Side-chain choices for a nanobody against a peptidoglycan endopeptidase

The target was a peptidoglycan endopeptidase from Pseudomonadaceae, a type of enzyme that cuts peptide links in the bacterial cell wall. The site combined a helix near the start of the chain with strands and loops from farther along, placing hydrophobic and charged side chains close together.

Target sequence: MIDRAMNALGTPYRWGGSSPRHGFDCSGLVQYAFKTQDDLELPRTSRALSRVDAPSVKRSELQPGDLLFFRIRSRSVDHVAIYIGEGRFIHAPRRGTTVRIDRLNDAYWQRHFQLAKRVVSEA

Starting nanobody: QWQLVESGGGLVQAGGSLRLSCTASGFPLPISFMGWYRQTAGNEREWVAFIFDTGGIRYADSVKGRFTISRDNAKNTVYLQMNSLKPEDTAVYYCAAEEEGGLGLSWGQGTPVTVSS

Predicted structure:
Amino acid sequence: MIDRAMNALGTPYRWGGSSPRHGFDCSGLVQYAFKTQDDLELPRTSRALSRVDAPSVKRSELQPGDLLFFRIRSRSVDHVAIYIGEGRFIHAPRRGTTVRIDRLNDAYWQRHFQLAKRVVSEA
Amino acid sequence: QWQLVESGGGLVQAGGSLRLSCTASGFPLPISFMGWYRQTAGNEREWVAFIFDTGGIRYADSVKGRFTISRDNAKNTVYLQMNSLKPEDTAVYYCAAEEEGGLGLSWGQGTPVTVSS
């Protein structure tokens, strides 16, 4: 899933999008990256993703592939990203941007961070 | 304005090696990471390797153990040492960089690599 997410870097943001051809919104990127996981059905929205029955992950124990959840404009989760290691994550931030990599320790992202979940086991 | 200038591409036999370089200049904000993508005709760009400003490195699965990325911070230059090359490594290799806090990934013009069997 990480290689698929990285291949999407630079793709334009598109509300409701979940493919490289059409663009991505935040949870559409997650759908695309995890599409190759046979036993995994993930909800389409960031809110629903944050509620899946999967282990919560401490920030100090993040591994590549963990989902990061944020509150940007709402008092509840409205944004999701994929952790890629080295304190960084890949996501589709908003209209007018492209899929990009940002830092979890950036004051903006740290202030908006809510929780992390591990939806796939590393083998 | 900013530039990403790639060099080092060419023709090589399978099993051979090439070293690509990319020099970044003119970026108004600090570069968060630099790296390489590649693209074959009719296909989407494929991620190859990144090196972050902190020194962390990641490779795509298809190149692990064969390719090594490195950086010369004094020259704002990133290198890709490509060993044990295979015909399927034939592609145009693009340098890519993203500024901290910027709007997205910047791309070079590409340097072609051909690996003959």
């Amino acid at each position: 899933m990480i290689d698929r997410a990285m291949n999407a870097l630079g793709t334009p943001y598109r509300w409701g999008g979940s493919s490289p051809r059409h663009g991505f919104d935040c949870s559409g990127l997650v759908q695309y990256a995890f599409k190759t996981q046979d036993d995994l059905e993930l909800p389409r929205t960031s809110r629903a993703l944050s509620r899946v029955d999967a282990p919560s992950v401490k920030r100090s124990e993040l591994q590549p592939g963990d989902l990061l959840f944020f509150r940007i404009r709402s008092r509840s989760v409205d944004h999701v990203a994929i952790y890629i290691g080295e304190g960084r994550f890949i996501h589709a931030p908003r209209r007018g941007t492209t899929v990009r990599i940002d830092r979890l320790n950036d004051a903006y992202w740290q202030r908006h961070f809510q929780l992390a979940k591990r939806v796939v086991s590393e083998a | 304005q900013w530039q990403l200038v790639e060099s080092g591409g060419g023709l090589v036999q399978a099993g051979g090696s090439l070293r690509l370089s990319c020099t970044a200049s003119g970026f108004p904000l600090p570069i968060s990471f630099m790296g390489w993508y590649r693209q074959t005709a009719g296909n989407e760009r494929e991620w190859v390797a990144f090196i972050f400003d902190t020194g962390g490195i990641r490779y795509a699965d298809s190149v692990k153990g064969r390719f090594t990325i490195s950086r010369d911070n004094a020259k704002n230059t990133v290198y890709l040492q490509m060993n044990s090359l295979k015909p399927e490594d034939t592609a145009v290799y693009y340098c890519a960089a993203e500024e901290e806090g910027g709007l997205g990934l910047s791309w070079g013009q590409g340097t072609p690599v051909t690996v003959s069997s």

Residues are numbered sequentially along each chain, without an antibody numbering scheme. All structures and binding outcomes here were computed, and none was checked by experiment.

At the start, the binder's Phe33, Tyr37, Trp47 and Phe50 lay against a hydrophobic patch formed by target Met6, Leu9 and Ile101. Its CDR2 loop faced target Glu86, Arg88 and Arg103. Each step made one mutation in the parent, meaning the best design up to that point.

Step 1. T54Y replaced a CDR2 threonine that only grazed target Glu86 and Arg88. Carrying it, the binder was predicted to attach less firmly, and the parent stayed. No reliable model of the complex emerged, so crowding by the larger ring is only a guess.

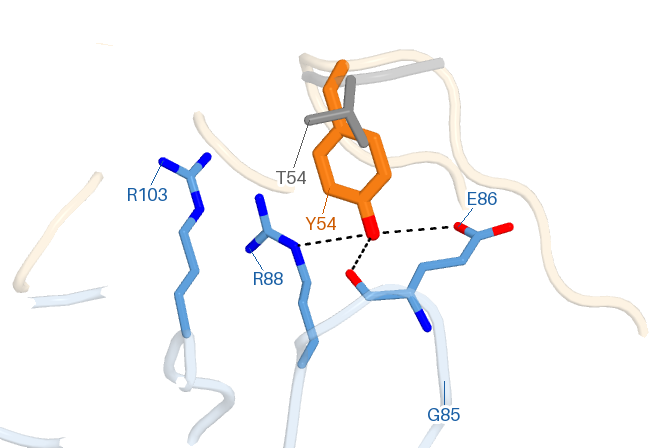
T54Y, with the old side chain in gray, the new one in orange, and target Gly85, Glu86, Arg88 and Arg103 in blue. These views use one predicted model apiece and draw its polar contacts as dashes; the text follows the consensus of the predictions, so the two can differ.

Step 2. D53Q changed the CDR2 aspartate that formed salt bridges with target Arg88 and Arg103. The computed consequence for complex formation was a large loss, and the mutation was dropped. The binder could not be placed with confidence. Glutamine can form hydrogen bonds, but these arginines probably favor a negatively charged partner.

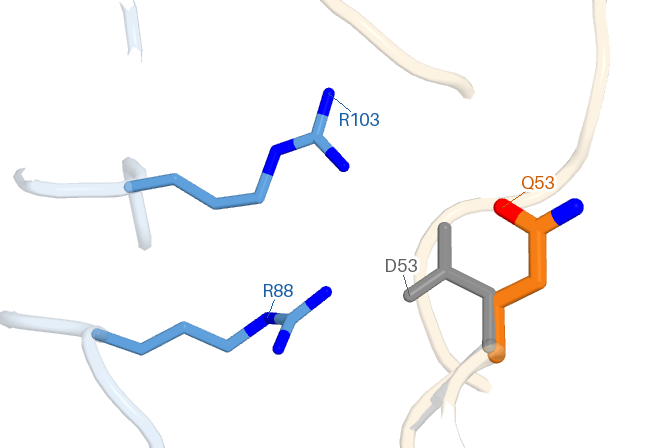
D53Q beside target Arg88 and Arg103.

Step 3. F52W enlarged a CDR2 ring that rested against target Glu86 and Arg88. This variant was expected to bind more weakly than the parent, so Phe52 remained. Its contacts were uncertain, though the indole may have been too large for the space.

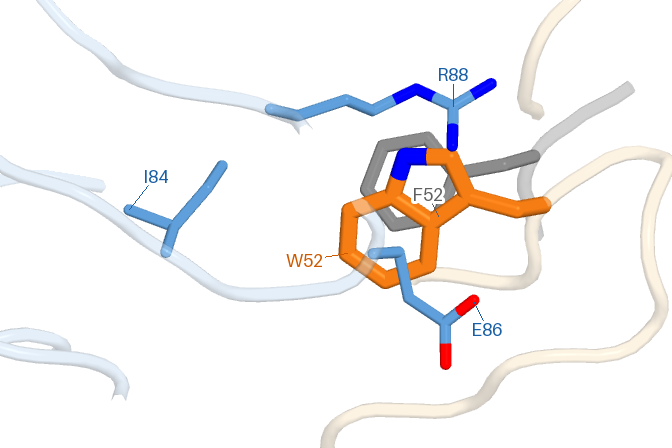
F52W with target Ile84, Glu86 and Arg88.

Step 4. G56W put tryptophan in place of a CDR2 glycine that just brushed target Glu86. With it, the binder was predicted to attach far more firmly, and it became the parent. Trp56 lay across target Ile84, Gly85, Glu86 and Arg88, while binder Phe52 gained contact with target Ile101. The broad ring probably covered surface that glycine had left exposed.

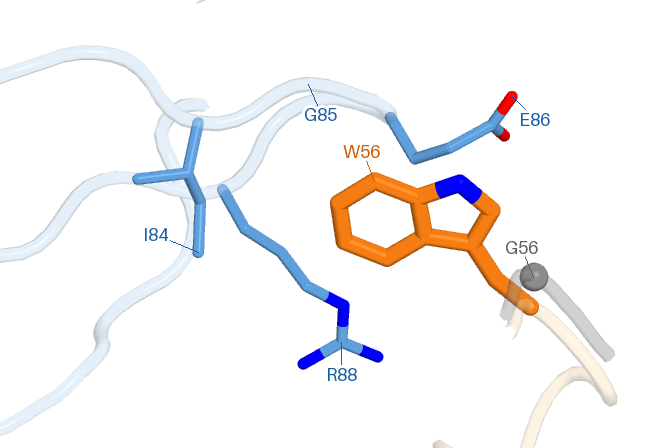
G56W with target Ile84, Gly85, Glu86 and Arg88.

Step 5. W56K exchanged that tryptophan, with its contacts from target Ile84 to Glu86 and at Arg88, for lysine. The result was a large loss in modelled binding, and Trp56 stayed. No dependable arrangement was found. Lysine could in principle pair with target Glu86, but its thin chain probably could not replace a flat ring.

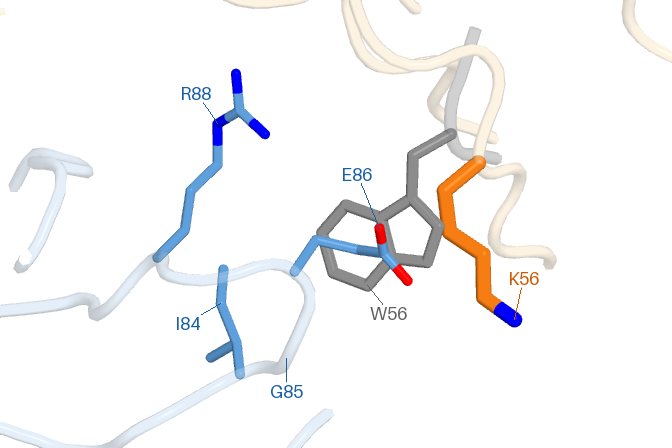
W56K near target Ile84, Gly85, Glu86 and Arg88.

Step 6. F33L altered the CDR1 residue packed against target Leu9 and Ile101. Weaker binding was expected than for the parent, which was retained. Leu33 scarcely reached target Ile101. Binder Asp53 also lost its salt bridges, and binder Glu98 its packing against target Arg100, suggesting that the ring helped seat the neighboring loops.

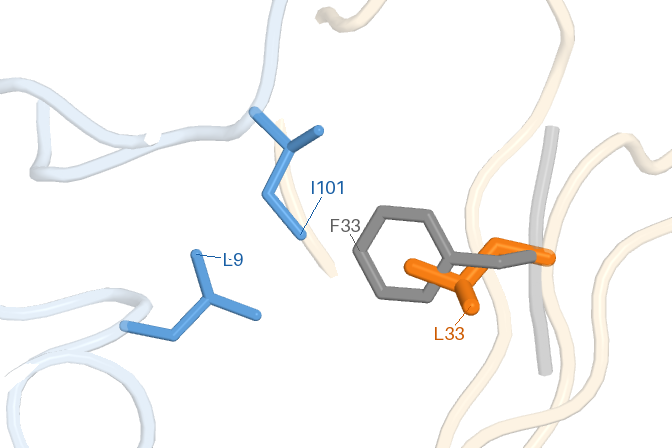
F33L beside target Leu9 and Ile101.

Step 7. W56I placed a branched hydrophobic residue where tryptophan covered target Ile84, Gly85, Glu86 and Arg88. The binder was predicted to hold on far less firmly, and the mutation was discarded. Without a trustworthy structure, the tentative reading is that hydrophobicity alone could not substitute for the ring's shape and reach.

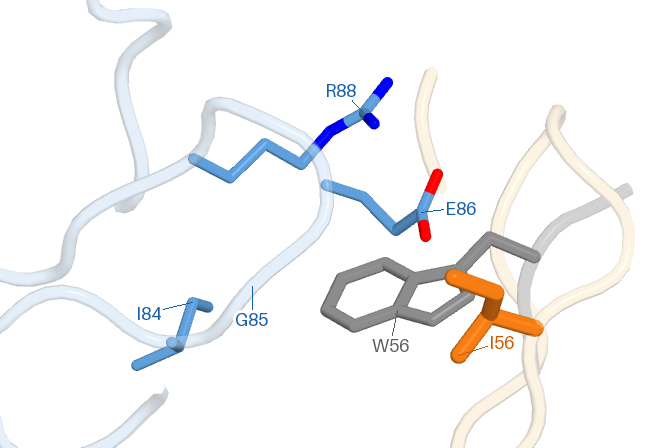
W56I with target Ile84, Gly85, Glu86 and Arg88.

Step 8. W56R substituted arginine for the tryptophan lying on that same stretch of the target. Computed binding fell sharply, leaving the parent in place. The new contacts could not be established. Arginine has a flat tip, but it is smaller than an indole, and its charge may have been unwelcome beside target Arg88.

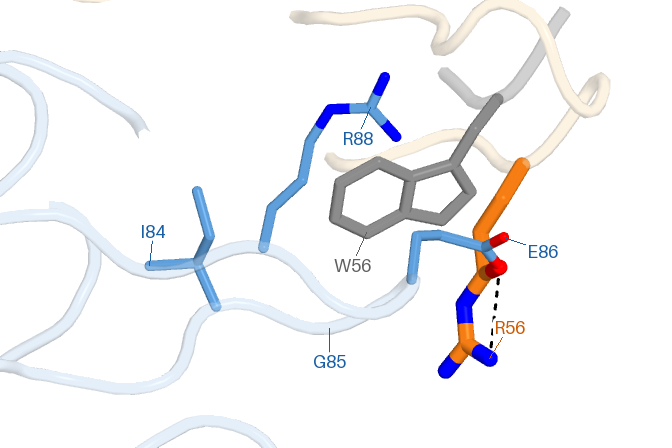
W56R alongside target Ile84, Gly85, Glu86 and Arg88.

Step 9. T54D introduced an acid where threonine lightly touched target Arg88. The variant was expected to bind about as tightly as the parent and was not adopted. Asp54 formed a salt bridge with target Arg88, but binder Asp53 lost its own bridges. Binder Phe33 also picked up target Met6, while binder Phe50 let go of target Leu9. The gains and losses apparently cancelled.

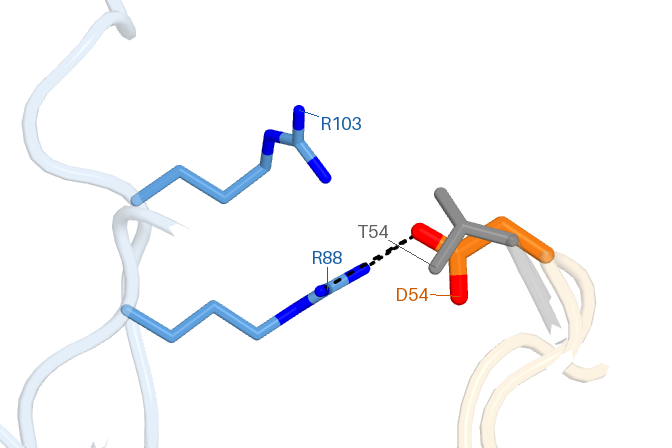
T54D near target Arg88 and Arg103.

Step 10. R58M replaced a CDR2 arginine that was hydrogen-bonded to the backbone of target Ile84. Carrying methionine, the binder was predicted to attach more firmly, making this the new parent. Met58 packed against target Met6 and Ile84. A flexible nonpolar chain probably suited these hydrophobic neighbors better than a charged one.

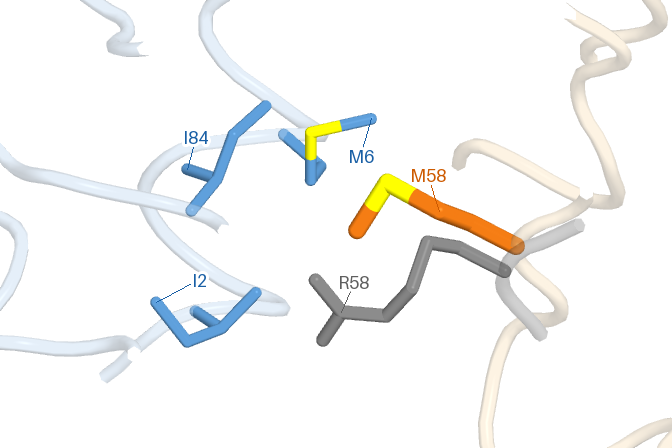
R58M with target Ile2, Met6 and Ile84.

Step 11. F50V shrank a CDR2 residue that contacted target Met6 and Leu9. The modelled effect on complex formation was a gain, and the mutation was carried forward. Val50 kept the contact with target Met6, while binder Tyr37 regained packing against target Leu9. The smaller side chain may have let the surrounding surfaces settle together.

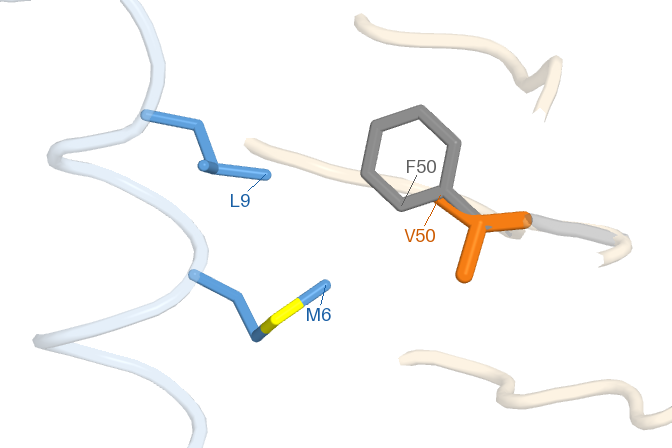
F50V beside target Met6 and Leu9.

Step 12. E100Q neutralized a CDR3 glutamate that formed a salt bridge with target Arg103. Expected binding was about equal to the parent's, so the glutamate stayed. Binder Gln100 only skimmed target Arg100 and Arg103. Elsewhere, binder Leu103 gained a backbone hydrogen bond to target Thr98, and binder Leu105 lost contact with target Gly10. The bridge seemingly contributed little, or these shifts offset its removal.

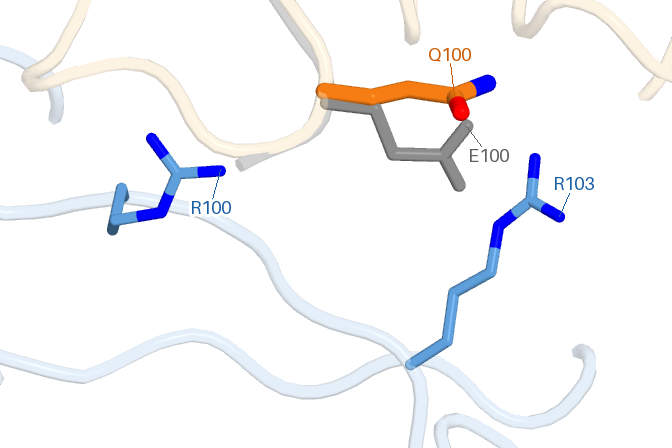
E100Q with target Arg100 and Arg103.

Step 13. W56P put proline in place of the tryptophan spanning target Ile84, Gly85, Glu86 and Arg88. The binder was predicted to attach less firmly, and Trp56 was kept. Pro56 packed only against target Glu86, and binder Met58 lost contact with target Met6. A new hydrogen bond from binder Thr54 to target Arg88 apparently did not make up for the reduced coverage.

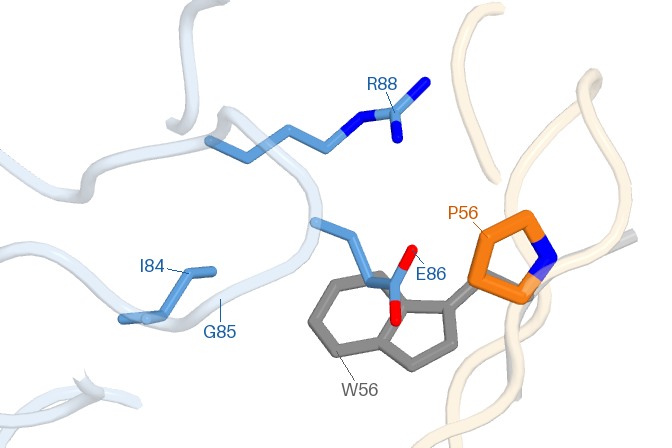
W56P near target Ile84, Gly85, Glu86 and Arg88.

Step 14. E98T changed a CDR3 glutamate that lay against target Arg100, paired with its charge and hydrogen-bonded to the backbone of target Ile101. The computed outcome was a loss of binding strength, so the parent stood. Binder Thr98 made no lasting target contact. Backbone hydrogen bonds also vanished between binder Glu99 and Gly102 and target Arg100, and between binder Leu103 and target Thr98. The glutamate probably anchored much of the loop.

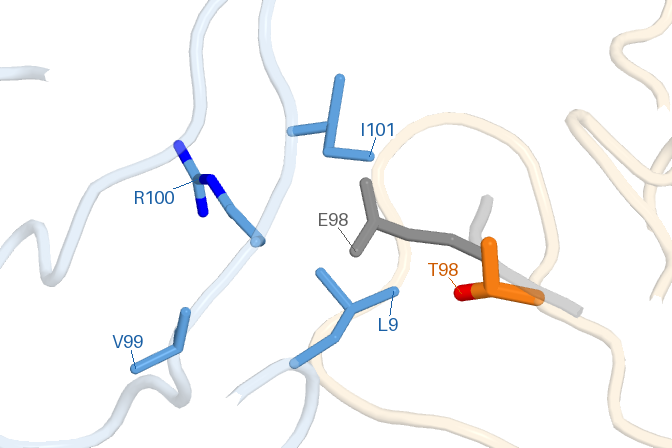
E98T with target Leu9, Val99, Arg100 and Ile101.

Step 15. L103P replaced a CDR3 leucine whose backbone was hydrogen-bonded to that of target Thr98. The variant was expected to bind roughly as tightly as the parent and was set aside. Pro103 still made a backbone hydrogen bond to target Thr98, suggesting that the main chain mattered more here than the side chain.

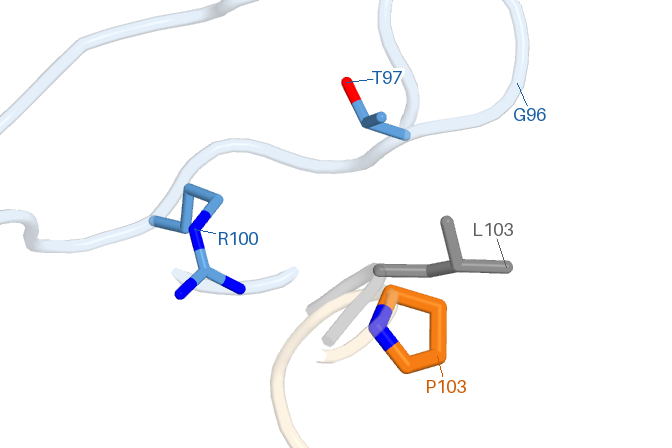
L103P near target Gly96, Thr97 and Arg100.

Step 16. T54D came up again, now alongside Val50 and Met58, with the threonine still grazing target Arg88. The binder was predicted to attach with about equal firmness, and the parent was unchanged. Asp54 formed a salt bridge with target Arg88, and binder Leu103 gained a backbone hydrogen bond to target Thr98. These contacts do not explain the lack of benefit.

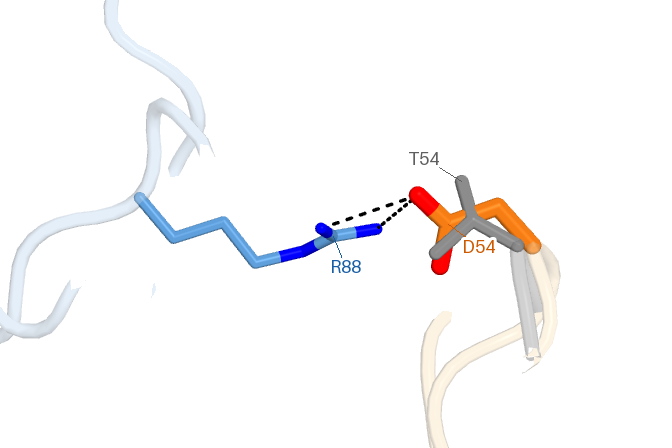
T54D beside target Arg88.

The best design of the series came from step 11 and carried F50V, G56W and R58M. Its interface was modelled with confidence, and its predicted binding was far better than the starting nanobody's.

Final sequence: QWQLVESGGGLVQAGGSLRLSCTASGFPLPISFMGWYRQTAGNEREWVAVIFDTGWIMYADSVKGRFTISRDNAKNTVYLQMNSLKPEDTAVYYCAAEEEGGLGLSWGQGTPVTVSS

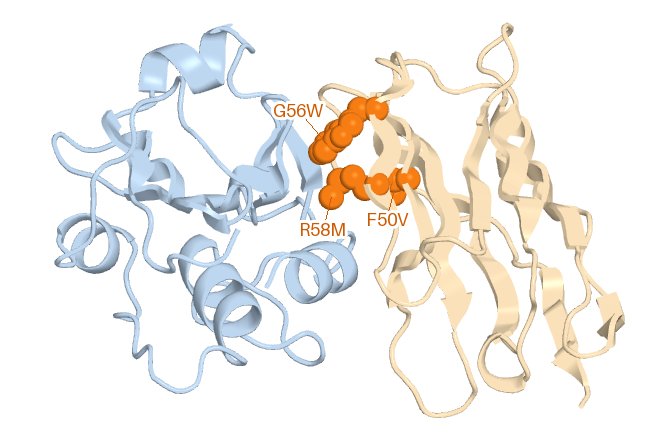
The whole final complex, with the target in pale blue, the binder in pale orange and the side chains that differ from the start as orange spheres.

For this target, the predictions favor a broad aromatic side chain at binder position 56, lying over target Ile84, Gly85, Glu86 and Arg88. Tryptophan outranked glycine, lysine, isoleucine, arginine and proline there. On the hydrophobic patch of target Met6, Leu9 and Ile101, they favor nonpolar binder residues sized to each position: phenylalanine over leucine at 33, valine over phenylalanine at 50, and methionine over arginine at 58.

They also favor acids at binder positions 53 and 98, facing target Arg88 and Arg100 respectively, so neutral replacements there are best avoided. Not every salt bridge counted, however: adding one at binder position 54 or removing one at 100 made little predicted difference, and position 103 tolerated proline. Extra bulk was just as dependent on place, since tryptophan at binder position 52 and tyrosine at 54 both weakened predicted binding.